# Engineering a nanobody against ribosomal protein bS6

The target was small ribosomal subunit protein bS6.

Target sequence: MPLYEHVYLARQDITNQQVESITKSIEDTVKDEGGSIDRIEYWGLRQLAYKIKKNRKAHYTMMNINASSETLKKVERQISLNENILRHISIKVDKFEDGPSLMMNSRSTESSE

Starting nanobody, numbered sequentially along its chain: QVQLAETGGGLVQPGGARTLSCAASESIFRFLIMGWYRQAPGKPRELVAEIDVFDGTNYGDSLKGRFTISRDNAANTVNLQMNNLAPEDTALYYCNARRFRRGSDGAYWGQGTQVTVSS

Here is the predicted structure of the unmutated complex.
């Protein structure tokens, strides 16, 4: 079953708890369709070079998704309908990396709300 | 195999400006993060600036807003505008690119371009 590195950006004006709720909703969709999530990383509230829909910053979240391409398309449609999600990308990979990403070391803002 | 080529280095007077460019052998949109690091003799390599596929940016602490990273989609380059250069900015400047979080297939370095700030 395909492996994807998925990253999504959420509006700066939502809370970390709201970000966690979005992530949980995506995770539930993947699991309901027979996939799995290998790792979730919150990369923090990060500065953007250009505004996206009037946001100068965005919450970055990475998810390692093991799912069919059909399941990923369903996730991407769910994302496109969520007004709190600014951007996303999914990259098909041959394997997931072990351990935390380098982005975890360079988080510009951490919120524990 | 991805190749990164830096240009724009050279000798510059204090207070001067310089633009570094990093060209990739394939589309820059295949990389999650591209950026610039620098290394002065006898010092560790340090982050200067990085830009991700969403145009999110991160800058090294010592730069005080003098440097700006950007993507040039038409030229397929990632550029570093350096202003108000000082002798302390003298270093070998490296381009870096990552396709994935990490791993040998996901991290690439250029050969570096020397920037020397001297009167």
């Amino acid at each position: 079953m395909p492996l994807y590195e998925h990253v999504y950006l959420a509006r700066q004006d939502i809370t970390n708890q709201q970000v966690e709720s979005i992530t949980k909703s995506i995770e539930d969709t993947v699991k309901d369709e027979g996939g799995s999530i290998d790792r979730i990383e919150y990369w923090g509230l990060r500065q953007l070079a250009y505004k996206i829909k009037k946001n100068r910053k965005a919450h970055y979240t990475m998810m390692n998704i093991n799912a069919s391409s059909e399941t990923l398309k369903k996730v991407e449609r769910q994302i496109s309908l969520n007004e709190n999600i600014l951007r996303h990308i999914s990259i098909k990979v041959d394997k997931f990396e072990d351990g935390p990403s380098l982005m975890m070391n360079s988080r510009s803002t951490e919120s524990s709300e | 195999q991805v190749q990164l080529a830096e240009t724009g280095g050279g000798l510059v007077q204090p207070g001067g400006a310089r633009t570094l460019s990093c060209a990739a052998s394939e589309s820059i949109f295949r990389f999650l993060i591209m950026g610039w690091y620098r290394q002065a003799p006898g010092k560790p390599r340090e982050l200067v600036a990085e830009i991700d596929v969403f145009d999110g940016t991160n800058y090294g602490d010592s730069l005080k807003g003098r440097f700006t990273i950007s993507r040039d989609n038409a030229a397929n380059t990632v550029n570093l505008q350096m202003n108000n250069l000082a002798p302390e900015d003298t270093a070998l400047y490296y381009c870096n690119a990552r396709r994935f979080r990490r791993g040998s297939d996901g991290a690439y370095w250029g050969q570096g371009t020397q920037v020397t700030v001297s009167s």

All structures and binding outcomes described here were predicted from models of the complex, not measured.

## Step 1: D55G

D55, in the binder's CDR2 loop, packed against target Y50 and shared a backbone-to-backbone hydrogen bond with target A49. In the D55G variant, the predicted interaction with the target was greatly strengthened, and this design became the incumbent.

Glycine kept the hydrogen bond, and binder F100 gained contact with target Y60. Removing the charged side chain may have relaxed the loop or avoided the cost of stripping water from a carboxylate.

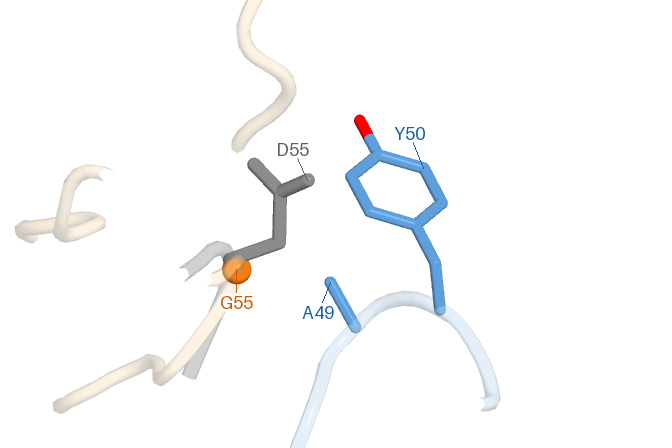
D55G beside target A49 and Y50, with the old side chain in gray, the new residue in orange and target residues in blue. Only one of the repeated predictions is pictured each time, with dashes for its possible hydrogen bonds; the text goes by what most predictions agree on, which may be fewer bonds.

## Step 2: R102Q

Binder R102, in CDR3, rested against target L102. The R102Q variant was predicted to bind the target better and replaced the incumbent.

Glutamine only grazed target E97 and L102, and binder L32 lost contact with target I91. These sparser contacts did not explain the gain.

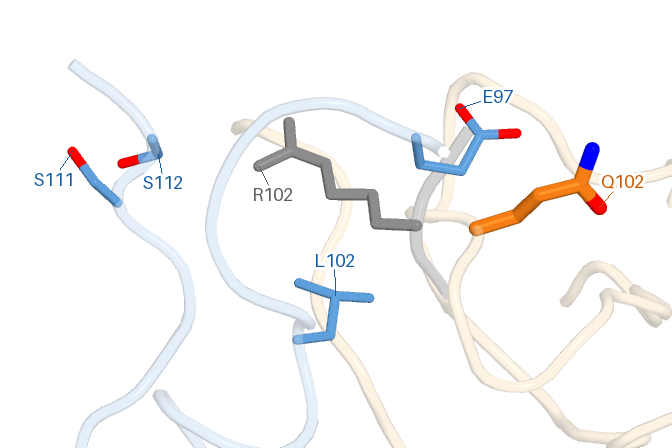
R102Q with target E97, L102, S111 and S112.

## Step 3: I51F

Binder I51, in CDR2, made only marginal contact with target A49. I51F rendered the binder far less potent in predicted binding and was discarded.

The variant could not be placed reliably on the target. This position commonly faces into a nanobody's core, so the ring may have disturbed the support beneath CDR2.

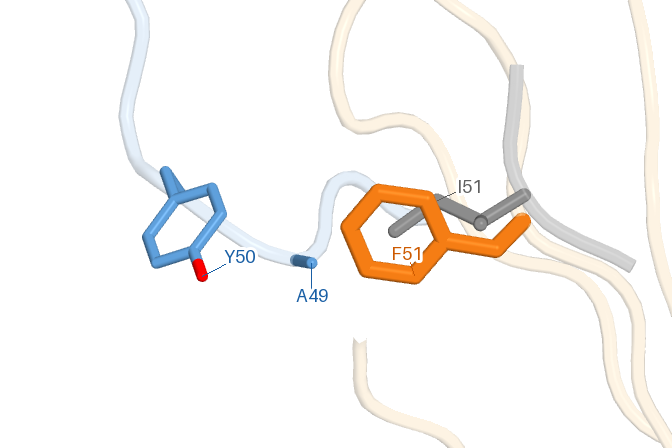
I51F with target A49 and Y50.

## Step 4: G56P

Binder G56, in CDR2, lightly brushed target Q47, L48 and Y60. In the models, the G56P variant seemed to bind less strongly than the incumbent and was set aside.

Proline packed against target L48, and binder V53 and R99 reached target I89 and I91, respectively. However, the backbone hydrogen bonds from binder G55 to target A49 and from binder T57 to target Q47 disappeared, as did the packing of binder D52 against target Y60. Proline's rigid ring probably distorted the loop.

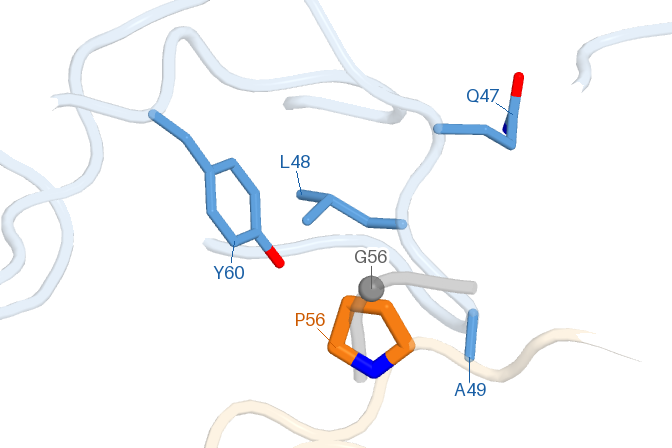
G56P with target Q47, L48, A49 and Y60.

## Step 5: F54Y

Binder F54, in CDR2, lay on a largely hydrophobic patch formed by target strand residues V7, L9, Y60, R87, H88 and I89. In the F54Y variant, the computed interaction was greatly weakened, so phenylalanine stayed.

Tyrosine formed a hydrogen bond to the backbone of target H88 but no longer packed against that residue, V7 or Y60. Accommodating the hydroxyl probably pulled the ring out of a snug fit.

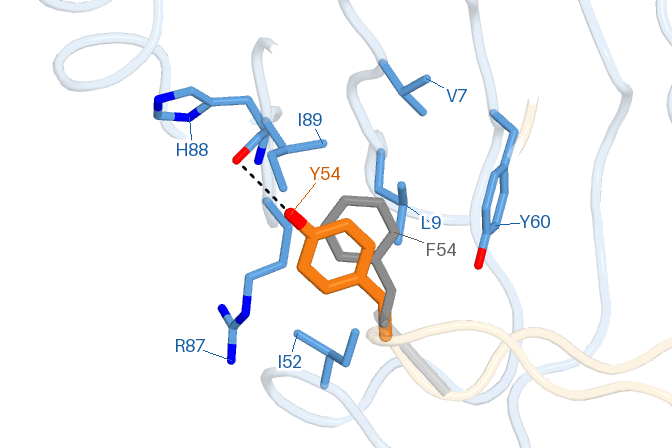
F54Y among target V7, L9, I52, Y60, R87, H88 and I89.

## Step 6: R98Y

Binder R98, in CDR3, scarcely reached target L102. The R98Y variant was predicted to bind the target worse and was not kept.

Tyrosine packed more fully against that leucine, so the contacts did not account for the loss. Arginine may have contributed through its charge or by shaping CDR3.

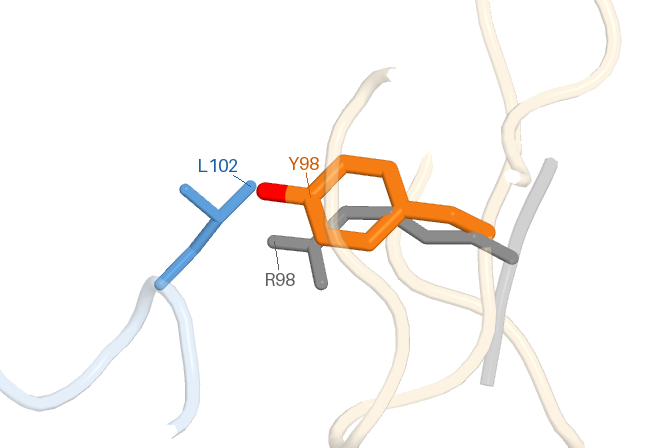
R98Y beside target L102.

## Step 7: S104D

Binder S104, in CDR3, had only glancing contact with target L102. S104D rendered the binder neither clearly more nor less potent in predicted binding, and the incumbent stood.

Aspartate touched the leucine just as lightly, suggesting that its charge remained in solvent.

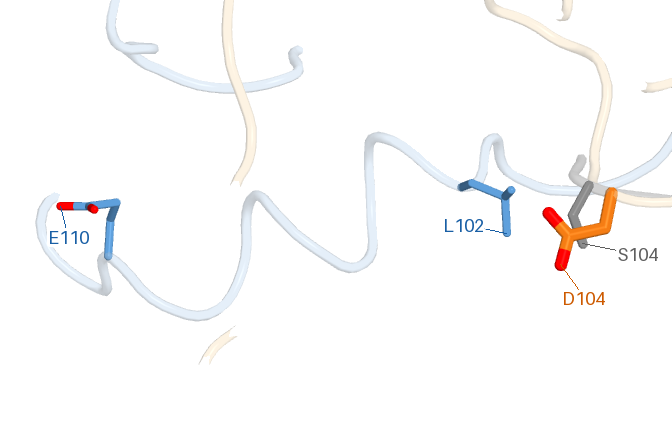
S104D with target L102 and E110.

## Step 8: D52E

Binder D52, in CDR2, packed against target Y60 and formed a hydrogen bond with it. The modeled D52E variant seemed to bind far less strongly than the incumbent and was dropped.

Glutamate kept both interactions, and binder V53 gained contact with target I89. Yet binder F54 parted from target Y60, and binder T57 lost its backbone bond to target Q47. Reaching the same partner with an extra methylene group probably displaced the surrounding loop.

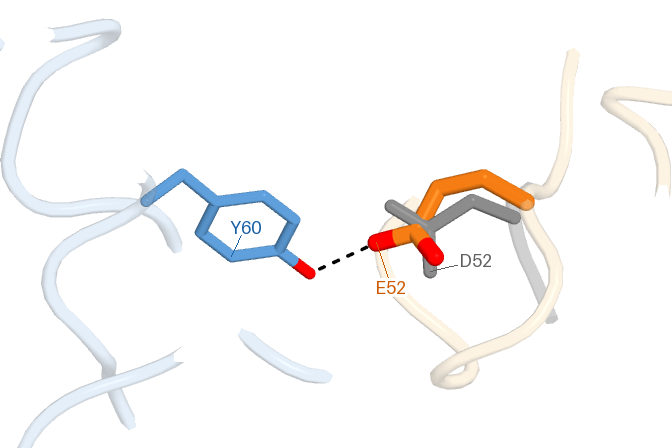
D52E beside target Y60.

## Step 9: F100Y

Binder F100, in CDR3, sat against target V7, W43, Y60 and M103. In the F100Y variant, the predicted interaction was essentially preserved, and the incumbent was retained.

Tyrosine kept the other contacts, although both it and binder F54 ceased packing against target Y60. The remaining hydrophobic surface apparently suited either ring.

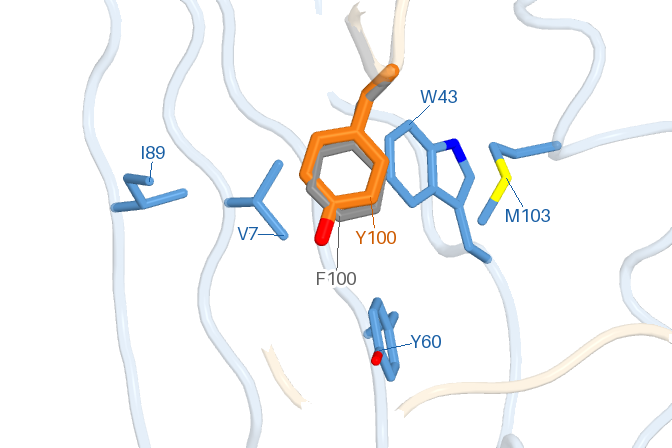
F100Y among target V7, W43, Y60, I89 and M103.

## Step 10: S104K

The incumbent still carried S104, just within reach of target L102. The S104K variant was expected to bind the target about as well and was not adopted.

Lysine likewise only skimmed the leucine. Since opposite charges gave similar results, this position probably contributed little to recognition.

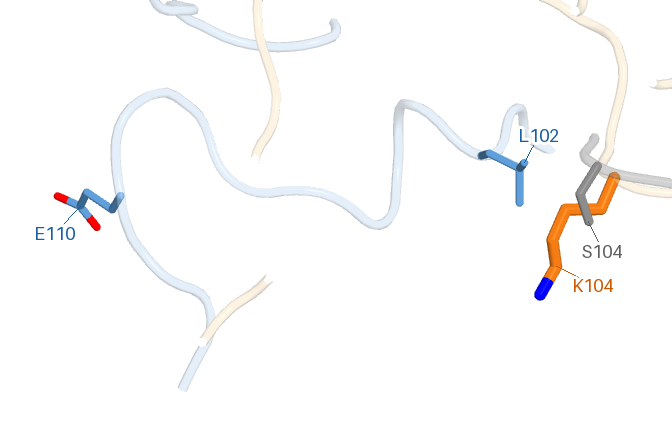
S104K with target L102 and E110.

## Step 11: D52G

Binder D52 engaged target Y60 through packing and a hydrogen bond. D52G rendered the binder much less potent in computed binding, so aspartate remained.

No dependable binding arrangement emerged. Together with D52E, this suggested that the site needed a hydrogen-bonding side chain of just the right length.

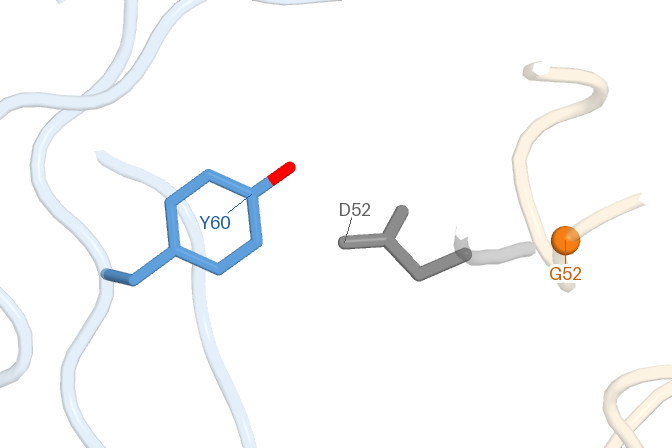
D52G beside target Y60.

## Step 12: R99Y

Binder R99, in CDR3, formed salt bridges with target E5 and E97. By prediction, the R99Y variant seemed to bind less strongly than the incumbent and was rejected.

Tyrosine packed against target I91 but could form neither bridge. The new hydrophobic contact probably repaid only part of the lost electrostatic attraction.

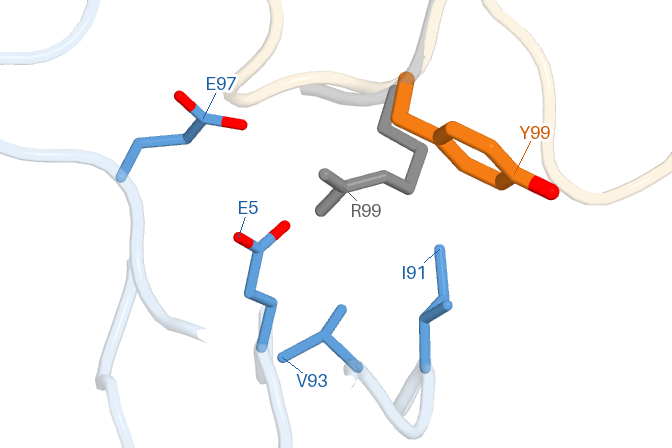
R99Y with target E5, I91, V93 and E97.

## Step 13: G56V

Binder G56 still lay loosely beside target Q47, L48 and Y60. In the G56V variant, the modeled interaction was severely weakened, leaving the incumbent unchanged.

Valine packed against target L48 and Y60, and binder R99 gained contact with target I91. As with proline, however, the backbone bond between binder T57 and target Q47 was lost. Branching so close to the main chain may have strained the loop.

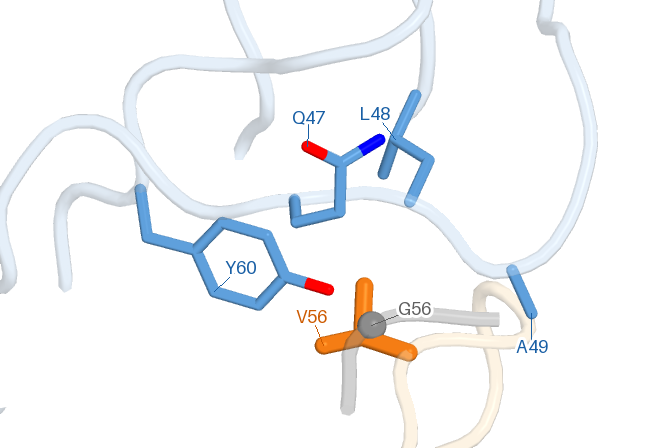
G56V with target Q47, L48, A49 and Y60.

## Step 14: F31I

Binder F31, in CDR1, made only faint contact with target I89 and I91. The F31I variant was predicted to bind the target better and became the incumbent.

Isoleucine settled against target I91. The compact aliphatic side chain probably fitted this hydrophobic strand better than a flat ring did.

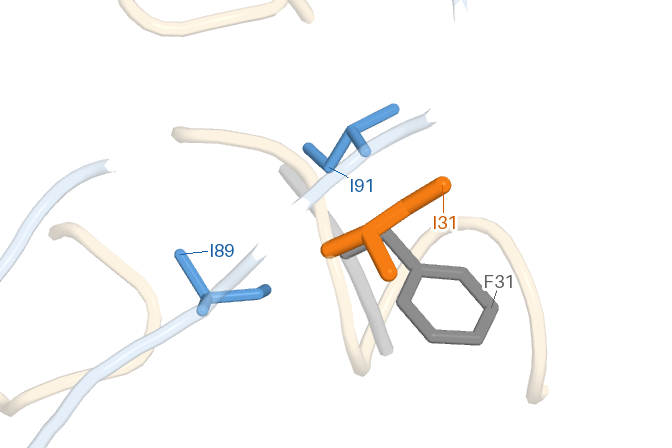
F31I beside target I89 and I91.

## Step 15: G56W

In the new incumbent, binder G56 again only grazed target Q47, L48 and Y60. G56W rendered the binder more potent in predicted binding and was carried forward.

Tryptophan packed against target R46 and M103, while binder F100 gave up its contact with that methionine. Binder V53 and G55 gained backbone hydrogen bonds to target Y50. Unlike proline and valine, tryptophan carries its bulk beyond a methylene group, which may have let it reach new surface without straining the loop.

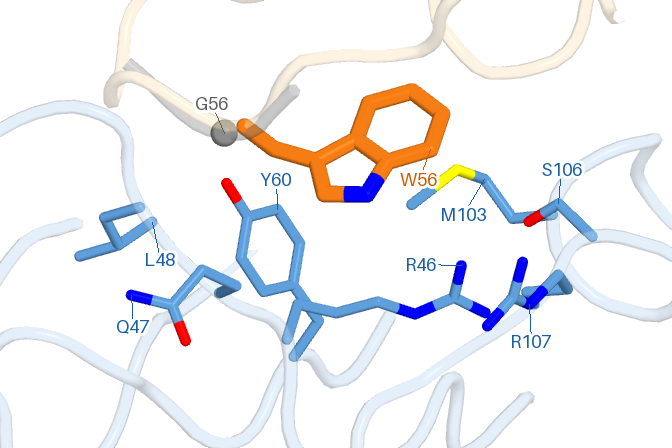
G56W with target R46, Q47, L48, Y60 and M103.

## Step 16: R99H

Binder R99 now packed against target I91 and V93 while bridging to target E5 and E97. In the models, the R99H variant seemed to bind far less strongly than the incumbent and was discarded.

Histidine made no persistent contact with the target. Binder F100 regained target M103, but binder G55 lost its bond to target Y50. Short and mostly neutral, histidine was probably unable to engage the two glutamates.

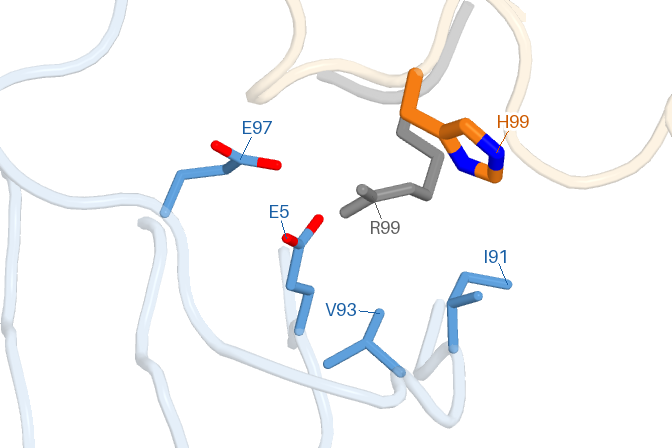
R99H with target E5, I91, V93 and E97.

## Step 17: R99L

R99L replaced the same binder arginine, which paired with target E5 and E97 and lay against target I91 and V93. In this variant, the predicted interaction was greatly weakened, so arginine stayed.

Leucine only brushed target E5, I91 and V93, and the nanobody shifted on the target. Binder I31 left target I91, and binder V53 and F54 lost backbone bonds to target Y50. All three replacements pointed to arginine's combination of length and charge as an anchor.

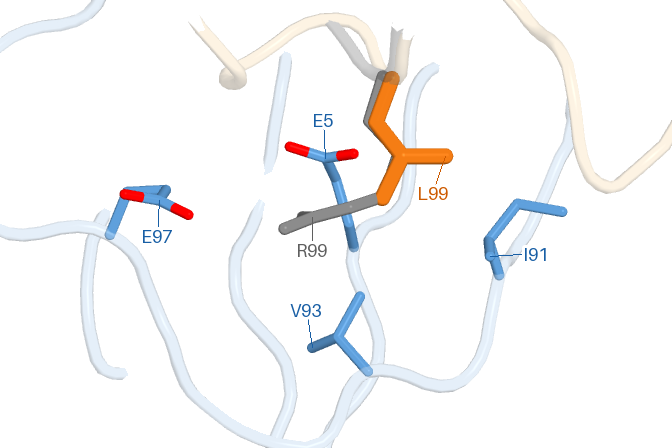
R99L with target E5, I91, V93 and E97.

## Step 18: R101H

Binder R101, in CDR3, formed a salt bridge with target E41, despite lying near the like charge of target R39. It also packed against target E5, M62 and E97, and made hydrogen bonds to target S101 and the backbones of target E97 and G99. The R101H variant was predicted to bind the target worse and was not kept.

Histidine packed against target M62, E97 and S101, but of the polar interactions only the G99 bond survived. Losing that network probably outweighed any relief from charge repulsion.

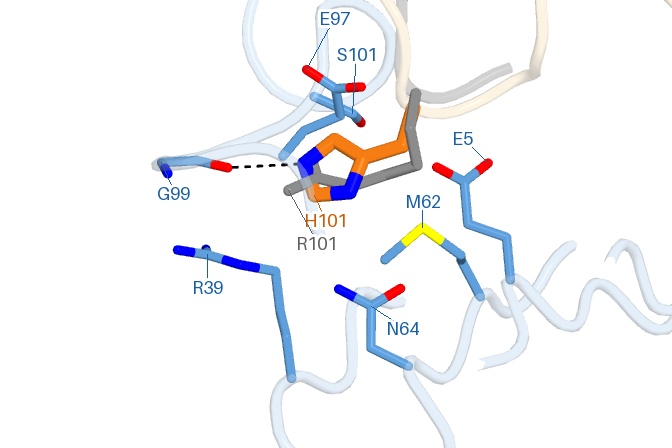
R101H among target E5, R39, M62, N64, E97, G99 and S101.

## The final design

The best design carried D55G+R102Q+F31I+G56W. It was predicted to bind far better than the starting nanobody, and its interface was modeled with confidence.

Final sequence: QVQLAETGGGLVQPGGARTLSCAASESIFRILIMGWYRQAPGKPRELVAEIDVFGWTNYGDSLKGRFTISRDNAANTVNLQMNNLAPEDTALYYCNARRFRQGSDGAYWGQGTQVTVSS

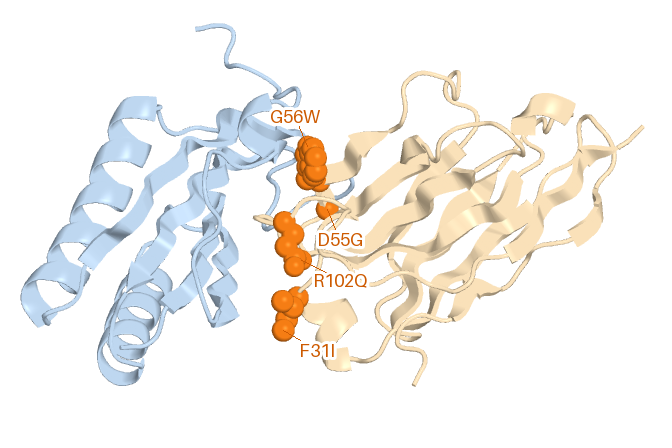
The whole final complex, with the target in pale blue, the binder in pale orange and side chains that differ from the start as orange spheres.

## What this target wants from a binder

In CDR2, the predictions favored a short hydrogen-bonding aspartate at binder position 52, facing target Y60, and phenylalanine at 54 on the patch around target L9 and I89. They also favored glycine at 55, with the loop's backbone bonded to target A49 and Y50, and tryptophan at 56 against target R46 and M103. In CDR1, isoleucine at 31 suited target I89 and I91.

In CDR3, they favored long, positively charged side chains: binder R99 for target E5 and E97, and binder R101 for target E41 and nearby backbone groups. Between these, phenylalanine or tyrosine at 100 covered target V7 and W43. Glutamine was preferred to arginine at binder position 102, while 104 tolerated either charge.

In the binder, the predictions argued against phenylalanine at 51, lengthening or removing the side chain at 52, a ring hydroxyl at 54, proline or valine at 56, and the tested replacements of arginine at 98, 99 and 101. Extra packing was not favored when it came at the expense of CDR2 backbone bonds or CDR3 salt bridges.